**Supplementary Note: Residue replacements in a two-helix minibinder against a DUF1572 domain-containing protein**

The target was a DUF1572 domain-containing protein from Bacteroidota; the sequence used may be one domain of it.

Target sequence: MSLSTEFITQAVFRLHEESVPRLLQCVKEVNDEQLWWRPNENSNSIGNLVLHVTGNVNQWINAGLGGDDDTRVRQSEFDNRGEIGRVEMVECMDAVMSRAKQVLHGLRESDLLKIHSVQGYKETGVSIVLHVVEHFSYHVGQMTYIVKSLRDIDTGYYSGHNLDKRNNLV

The site lay on target helices. Phe13, Pro21, Leu24, Val27, Val87 and Val90 gave it a greasy surface, Glu17, Glu91 and Asp94 supplied negative charge, and Lys28, Arg86 and Lys101 supplied positive charge.

The binder was a 69-residue minibinder.

Starting binder sequence: GHLSPGERRRKERENEIRTLRLAIDILEIALSDVKRSPDANSKAGKKEKKALRKAIRAKQRQIRALQQQ

Its helix 1 made most of the contacts. Binder Ile26 sat among target Leu24, Val27, Lys28, Arg86 and Val90, binder Leu22 lay against Pro21, Leu24 and Gln25, and binder Asp25 formed a salt bridge with Lys28. From helix 2, binder Leu52 touched Val87 and binder Lys59 paired with Glu91 and Asp94. All structures and binding changes described here were computed by a model; none was measured. Each round altered the best design so far, called the reference.

1. Round 1 tested Lys11 to Arg, on binder helix 1. The replacement was predicted to strengthen binding to the target, and it was carried forward. Lys11 had made only slight contact with target Glu17. Arg11 formed a salt bridge with Glu17 and lay against target Phe13. A likely reason is that arginine keeps the positive charge while offering a larger side chain.

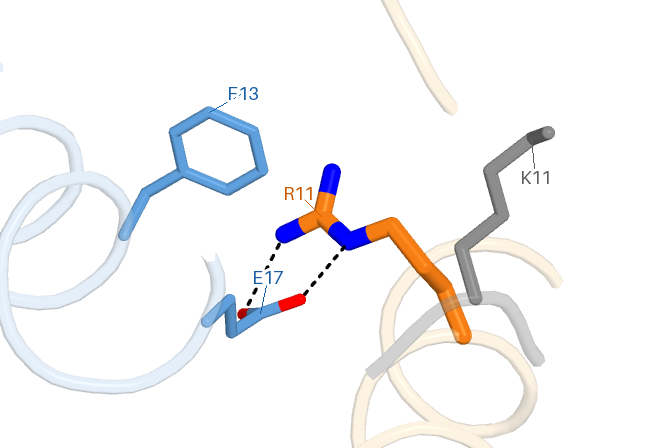
Close-up of Lys11 to Arg, with the old side chain in gray, the new one in orange and target residues Phe13 and Glu17 in blue. Only one of the repeated predictions is pictured each time, with dashes for its possible hydrogen bonds; the text follows the consensus of the predictions, so the two can differ.

2. Round 2 tested Arg8 to Gln, near the start of binder helix 1. One would expect this variant to bind the target about as tightly as the reference, which was kept. Arg8 had grazed target Met1, and Gln8 grazed Thr9 instead. Exchanging one marginal contact for another probably left little to gain or lose.

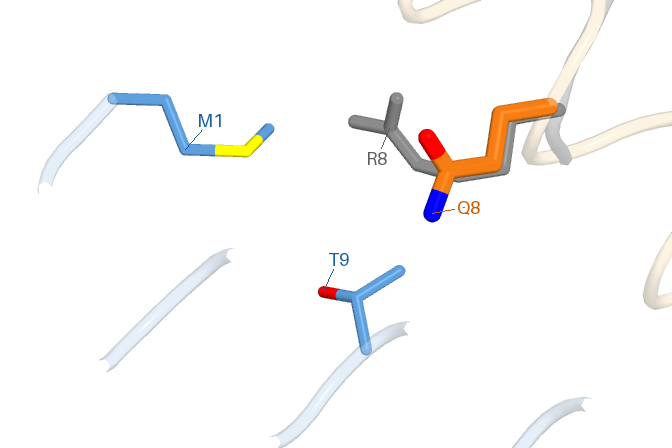
Close-up of Arg8 to Gln, with target residues Met1 and Thr9 drawn.

3. Round 3 tested Ala55 to Glu, on binder helix 2. Predicted affinity went down sharply, and the reference stood. Neither side chain had a steady target contact. The loss appeared elsewhere: binder Arg18 gave up its hydrogen bond to the backbone of target Glu17 and its packing against Pro21. The larger, charged side chain may have disturbed the binder's own packing, but the contacts do not prove this.

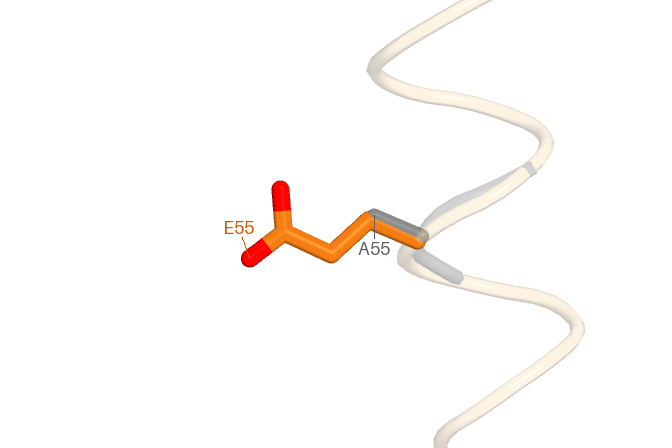
Close-up of Ala55 to Glu, with the old binder laid onto the new pose and no target residue close enough to be drawn.

4. Round 4 combined Glu14 to Leu with Leu27 to Met, both on binder helix 1. Engineered into the reference together, they were predicted to tighten binding, and both were carried forward. Position 14 had no steady target contact before or after. Leu27 had packed against target Val87; Met27 reached Glu91 as well, and binder Lys59 regained a salt bridge with Glu91. Methionine's longer side chain may explain the wider contact, but the gain cannot be assigned to either replacement.

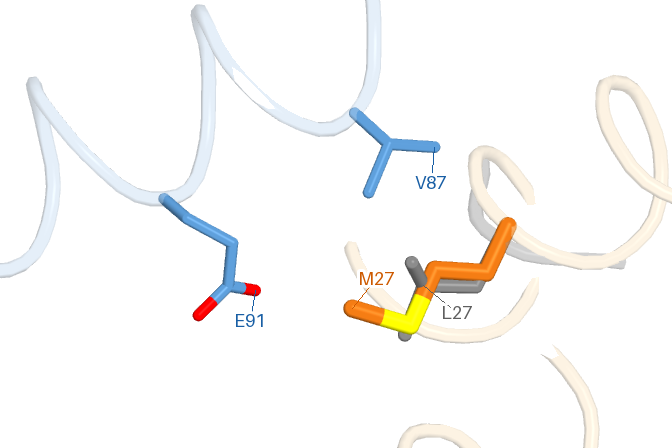
Close-up of Leu27 to Met, with target residues Val87 and Glu91 drawn.

5. Round 5 combined Glu12 to Asn with Leu22 to Phe, both on binder helix 1. The variant's predicted grip on the target was much looser than before, so neither was kept. Asn12 removed a negative charge that had sat close to target Glu17, and Phe22 touched Gln25 and Lys28 in addition to Pro21 and Leu24. Against this, binder Asn15 exchanged its hydrogen bond to the backbone of target His16 for one to Glu17, and binder Ile29 lost its packing against Lys28. A new salt bridge between binder Arg8 and target Glu6 did not offset the change. The lost contacts may have contributed, but the two replacements could not be separated.

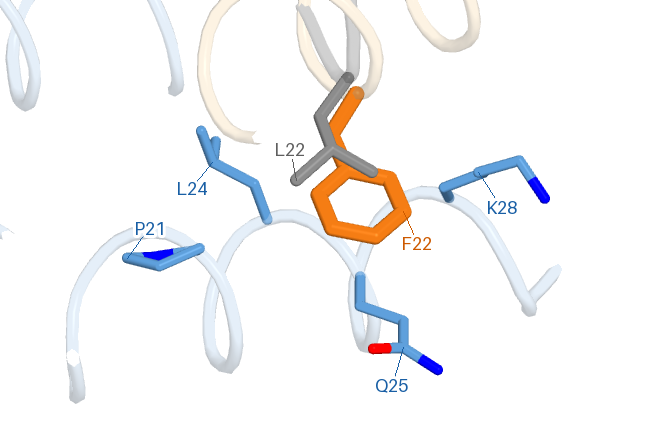
Close-up of Leu22 to Phe from the paired variant, with target residues Pro21, Leu24, Gln25 and Lys28 drawn.

6. Round 6 tested Ala23 to Leu, on binder helix 1. Scored against the target, the variant showed a predicted gain in affinity and became the reference. Ala23 had made no steady target contact, whereas Leu23 packed against target Leu24, Val90 and Asp94. The larger hydrophobic side chain probably covered greasy surface that alanine was too short to reach.

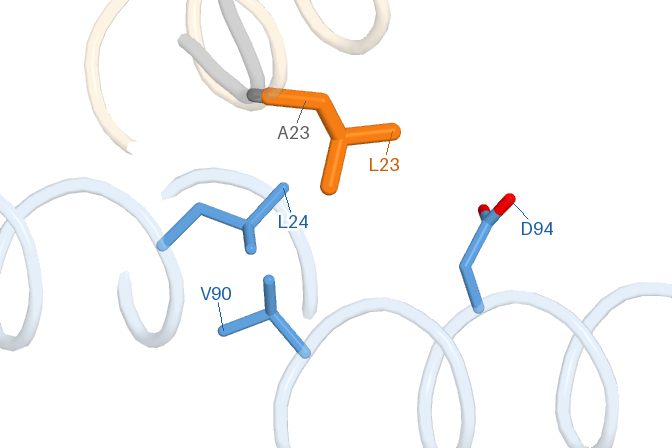
Close-up of Ala23 to Leu, with target residues Leu24, Val90 and Asp94 drawn.

7. Round 7 tested Asp39 to Tyr, in the loop between the binder's helices. The replacement was predicted to leave binding essentially as it was, and the reference was retained. Neither Asp39 nor Tyr39 had a steady target contact, so even this large change of side chain probably had little to act on.

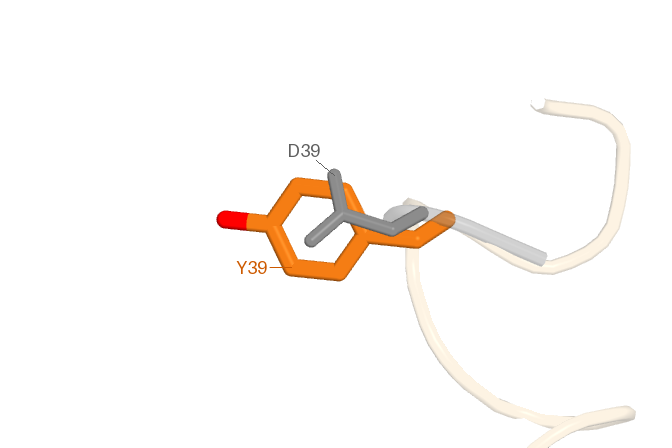
Close-up of Asp39 to Tyr, with no target residue close enough to be drawn.

8. Round 8 tested Asp25 to Tyr, on binder helix 1. One would expect this variant to bind the target more weakly than the reference, which was kept. Asp25 had both touched target Lys28 and formed a salt bridge with it. Tyr25 kept the touch but, being uncharged, could not keep the salt bridge. Binder Ile29 also lost its packing against Lys28. Loss of the charge pairing is the likeliest reason.

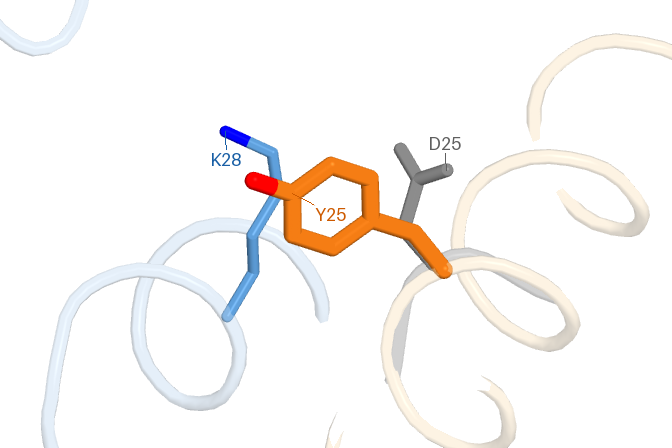
Close-up of Asp25 to Tyr, with target residue Lys28 drawn.

9. Round 9 combined Asn15 to Tyr with Leu22 to Ser, both on binder helix 1. Predicted affinity went down, and neither was kept. Tyr15 still packed against target Glu17 but lost the hydrogen bond to the backbone of His16. Ser22 kept contact with Leu24 but not Pro21, plausibly because serine is small and polar. Binder Glu12 gained a hydrogen bond to target His105. The share of each replacement in the loss is unknown.

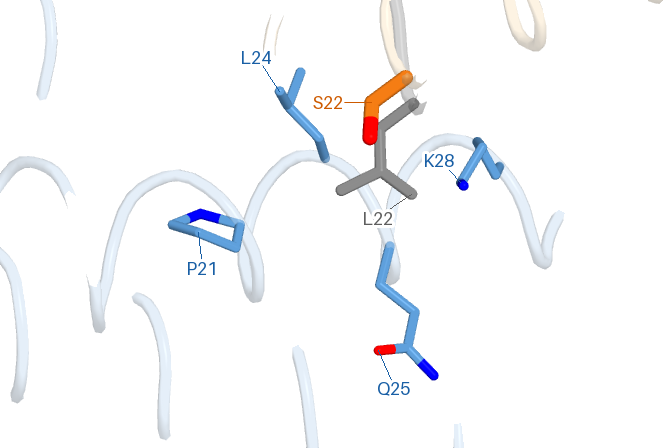
Close-up of Leu22 to Ser from the paired variant, with target residues Pro21, Leu24, Gln25 and Lys28 drawn.

10. Round 10 tested Leu22 to His alone. Engineered into the reference, it was predicted to loosen binding, and it was set aside. Leu22 had packed against target Pro21 and Leu24. His22 kept Leu24, lost Pro21 and gained a hydrogen bond to Lys28. The new polar contact apparently did not repay the lost hydrophobic one.

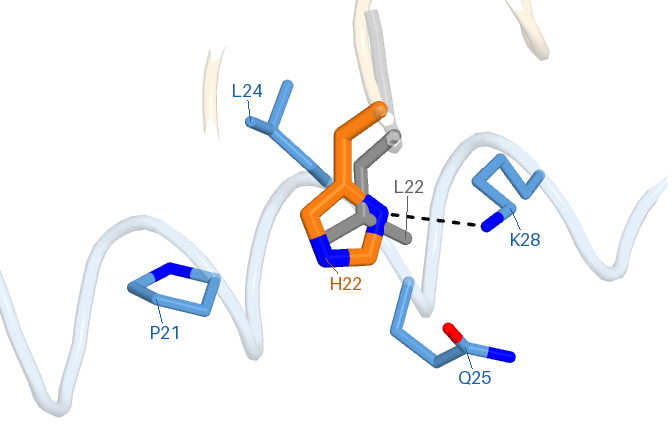
Close-up of Leu22 to His, with target residues Pro21, Leu24, Gln25 and Lys28 drawn.

11. Round 11 tested Asp25 to Pro. The variant's predicted grip on the target was looser than before, and the reference stood. Pro25 still touched target Lys28, but the salt bridge was gone. Binder Glu12 gained a salt bridge with Lys101 and a hydrogen bond to His105, without rescuing the design. Proline lacks the charge and also fits poorly inside a helix; either could have contributed.

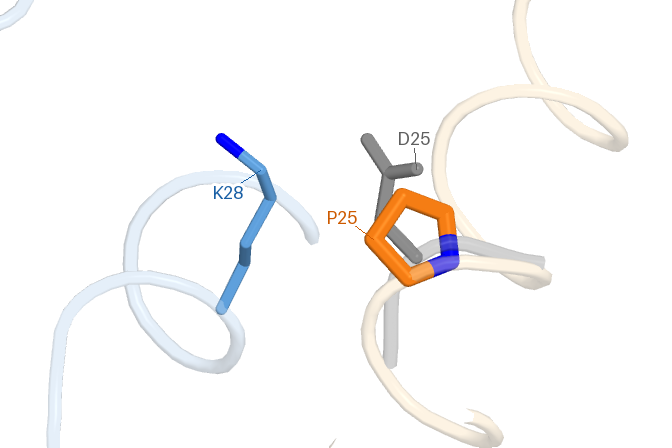
Close-up of Asp25 to Pro, with target residue Lys28 drawn.

12. Round 12 tested Ala30 to Lys, on binder helix 1. Scored against the target, the variant showed a large predicted loss in affinity, and the reference was kept. Ala30 had only brushed target Val87. Lys30 packed against Val87 and Glu91 and formed a salt bridge with Glu91, yet the binder settled in a different pose. The longer side chain may not have fitted the original arrangement, so its local gains came with a wider rearrangement.

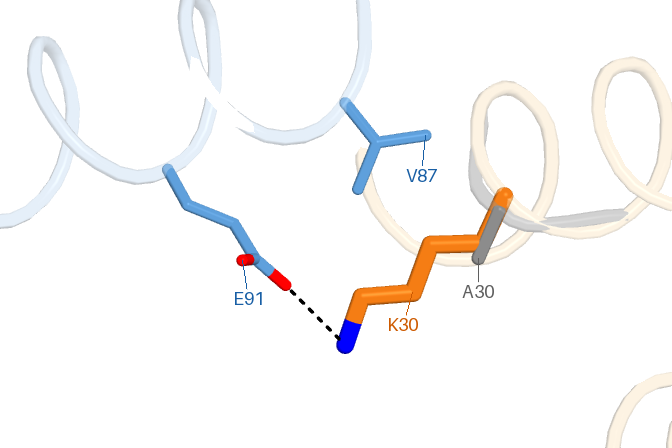
Close-up of Ala30 to Lys, with the old binder laid onto the new pose and target residues Val87 and Glu91 drawn.

13. Round 13 tested Leu22 to Tyr. The replacement was predicted to weaken binding to the target, and it was not kept. Tyr22 held Pro21 and Leu24 and added Gln25 and Lys28, while binder Arg18 gained a hydrogen bond to the backbone of target Glu17. The contact list therefore grew as predicted binding fell. Tyrosine's bulk may suit this spot poorly, though the contacts themselves do not show why.

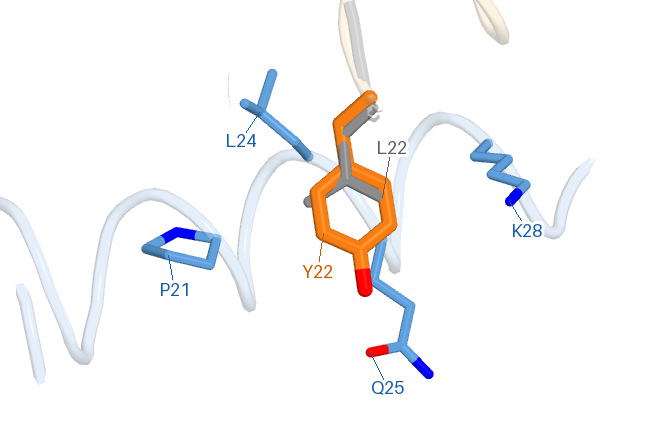
Close-up of Leu22 to Tyr, with target residues Pro21, Leu24, Gln25 and Lys28 drawn.

14. Round 14 tested Leu22 to Arg. One would expect this variant to bind the target more weakly than the reference, which stayed in place. Arg22 still packed against target Pro21 and Leu24 and added a hydrogen bond to the backbone of Pro21; binder Arg18 again gained one to the backbone of Glu17. Placing a positive charge near target Lys28 is a possible cost.

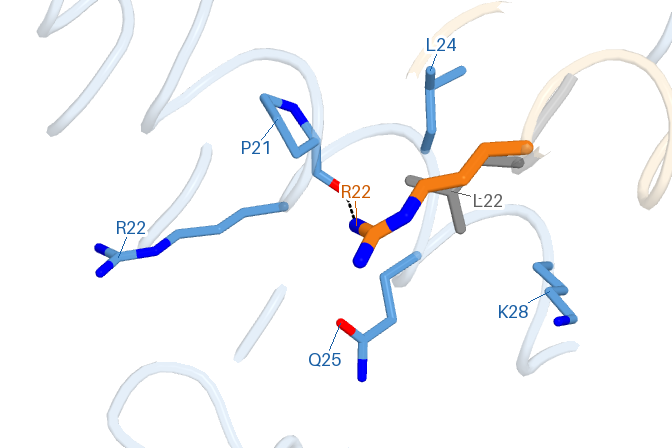
Close-up of Leu22 to Arg, with target residues Pro21, Arg22, Leu24, Gln25 and Lys28 drawn.

15. Round 15 tested Leu23 to Met, at the position filled in round 6. Predicted affinity stayed about the same, and leucine was retained. Met23 kept the contacts with target Leu24, Val90 and Asp94 and added Glu91. Both side chains are sizeable and hydrophobic, which probably explains their near equivalence.

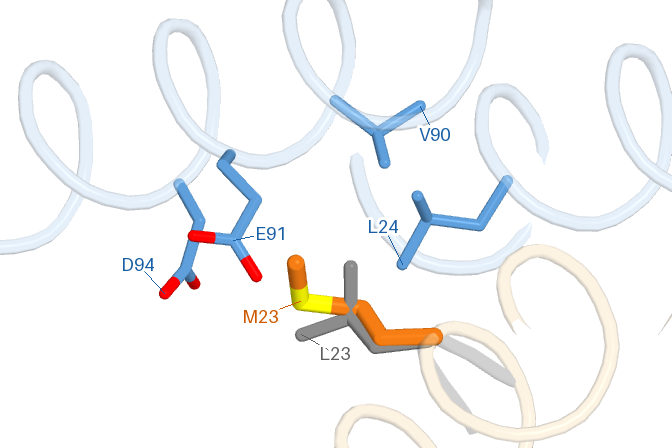
Close-up of Leu23 to Met, with target residues Leu24, Val90, Glu91 and Asp94 drawn.

16. Round 16 tested Leu22 to Phe, this time alone. Engineered into the reference, it was predicted to loosen binding, and leucine was kept. Phe22 added target Gln25 and Lys28 to the Pro21 and Leu24 contacts, and binder Arg18 gained its hydrogen bond to the backbone of Glu17. Phenylalanine has no hydroxyl group, so polarity alone cannot account for the poor showing of aromatic rings here; their size or shape may matter.

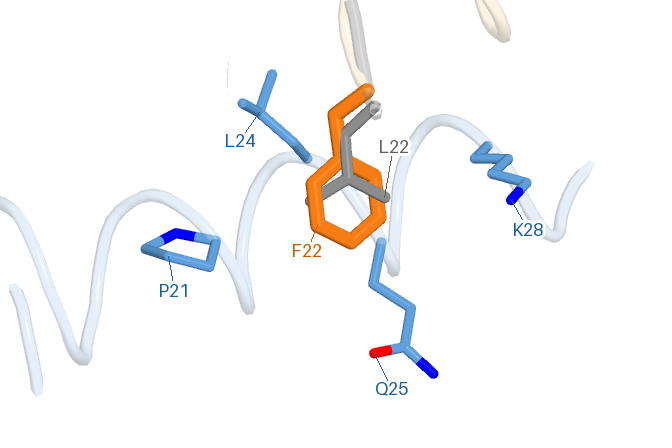
Close-up of Leu22 to Phe, tested alone, with target residues Pro21, Leu24, Gln25 and Lys28 drawn.

17. Round 17 combined Glu12 to Lys with Ile26 to Tyr, both on binder helix 1. The variant's predicted grip on the target was much looser than before, and neither was kept. The model gave no reliable placement for the variant, so its new contacts could not be read. Ile26 had been surrounded by five target residues, and a bulkier tyrosine may not fit there, but the effect of Lys12 was not isolated.

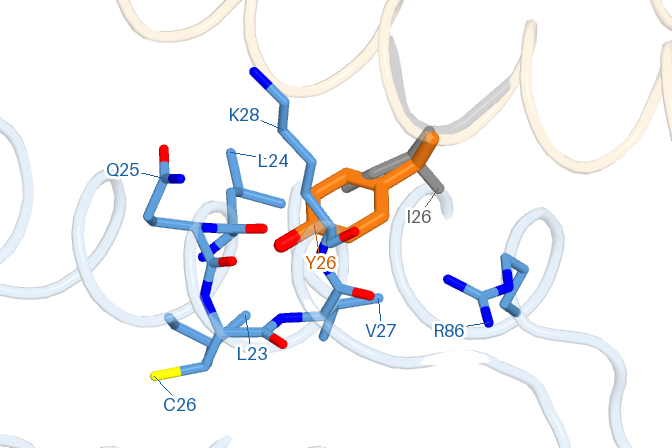
Close-up of Ile26 to Tyr, with the variant laid onto the earlier design's pose and target residues Leu23, Leu24, Gln25, Cys26, Val27, Lys28 and Arg86 drawn.

18. Round 18 combined Ile26 to Val, on helix 1, with Leu52 to Ser, on helix 2. Scored against the target, the variant showed a predicted loss in affinity, and the reference was unchanged. Val26 lost target Leu24 but kept Val27, Lys28, Arg86 and Val90. Ser52 lost the contact with Val87, while binder Ala30 gained packing against Arg86. Both replacements shortened a hydrophobic side chain, which probably cost greasy contact, in shares that remain unknown.

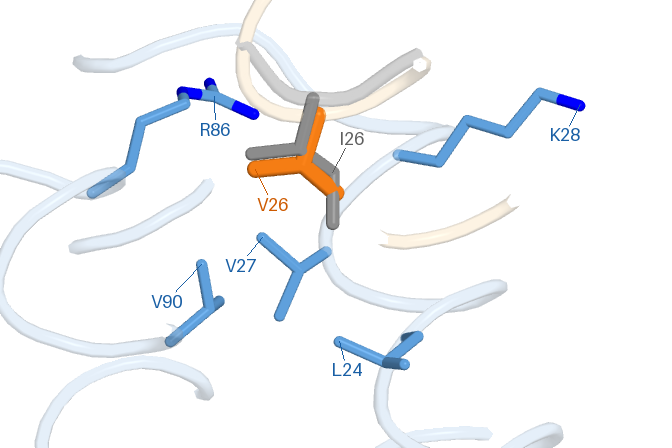
Close-up of Ile26 to Val, with target residues Leu24, Val27, Lys28, Arg86 and Val90 drawn.

The best design overall was the reference left by round 6, carrying Arg11, Leu14, Leu23 and Met27. It was predicted to bind far more tightly than the starting binder.

Final binder sequence: GHLSPGERRRRERLNEIRTLRLLIDIMEIALSDVKRSPDANSKAGKKEKKALRKAIRAKQRQIRALQQQ

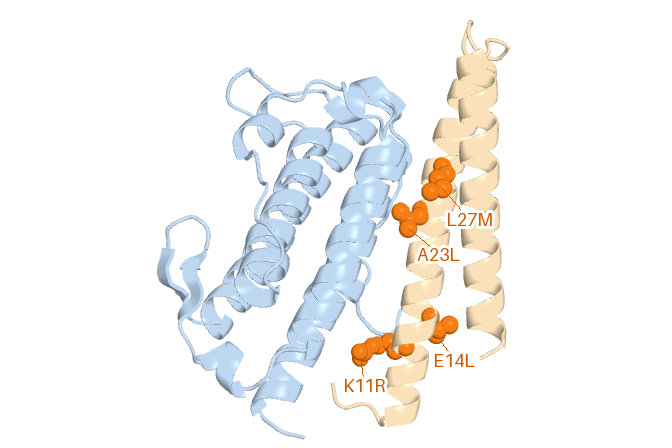
The whole final complex, with the target in pale blue, the binder in pale orange and the side chains that differ from the start as orange spheres.

Taken together, the predictions favor a binder whose first helix carries most of the interface. Position 11 favored arginine, able to pair with target Glu17 and cover Phe13. Position 22 favored leucine against Pro21 and Leu24: phenylalanine, tyrosine, histidine and arginine each lost when tested alone, even where they added contacts. Position 23 favored a sizeable hydrophobic side chain, either leucine or methionine. Position 25 favored aspartate, whose negative charge answers Lys28.

Other preferences are less certain. Ile26 and Leu52 appear to deserve their full hydrophobic size, and Asn15 its hydrogen bond to the backbone of His16, but each was altered only alongside another residue. The same caution applies to Met27, which arrived with Leu14. Positions 8 and 39 tolerated the single change tried at each.

The predictions advise against a long charged side chain at position 30 or glutamate at position 55, where alanine was much preferred. More broadly, a new contact or salt bridge was a poor guide when it came with a lost hydrophobic contact, a lost charge pair or a shifted pose.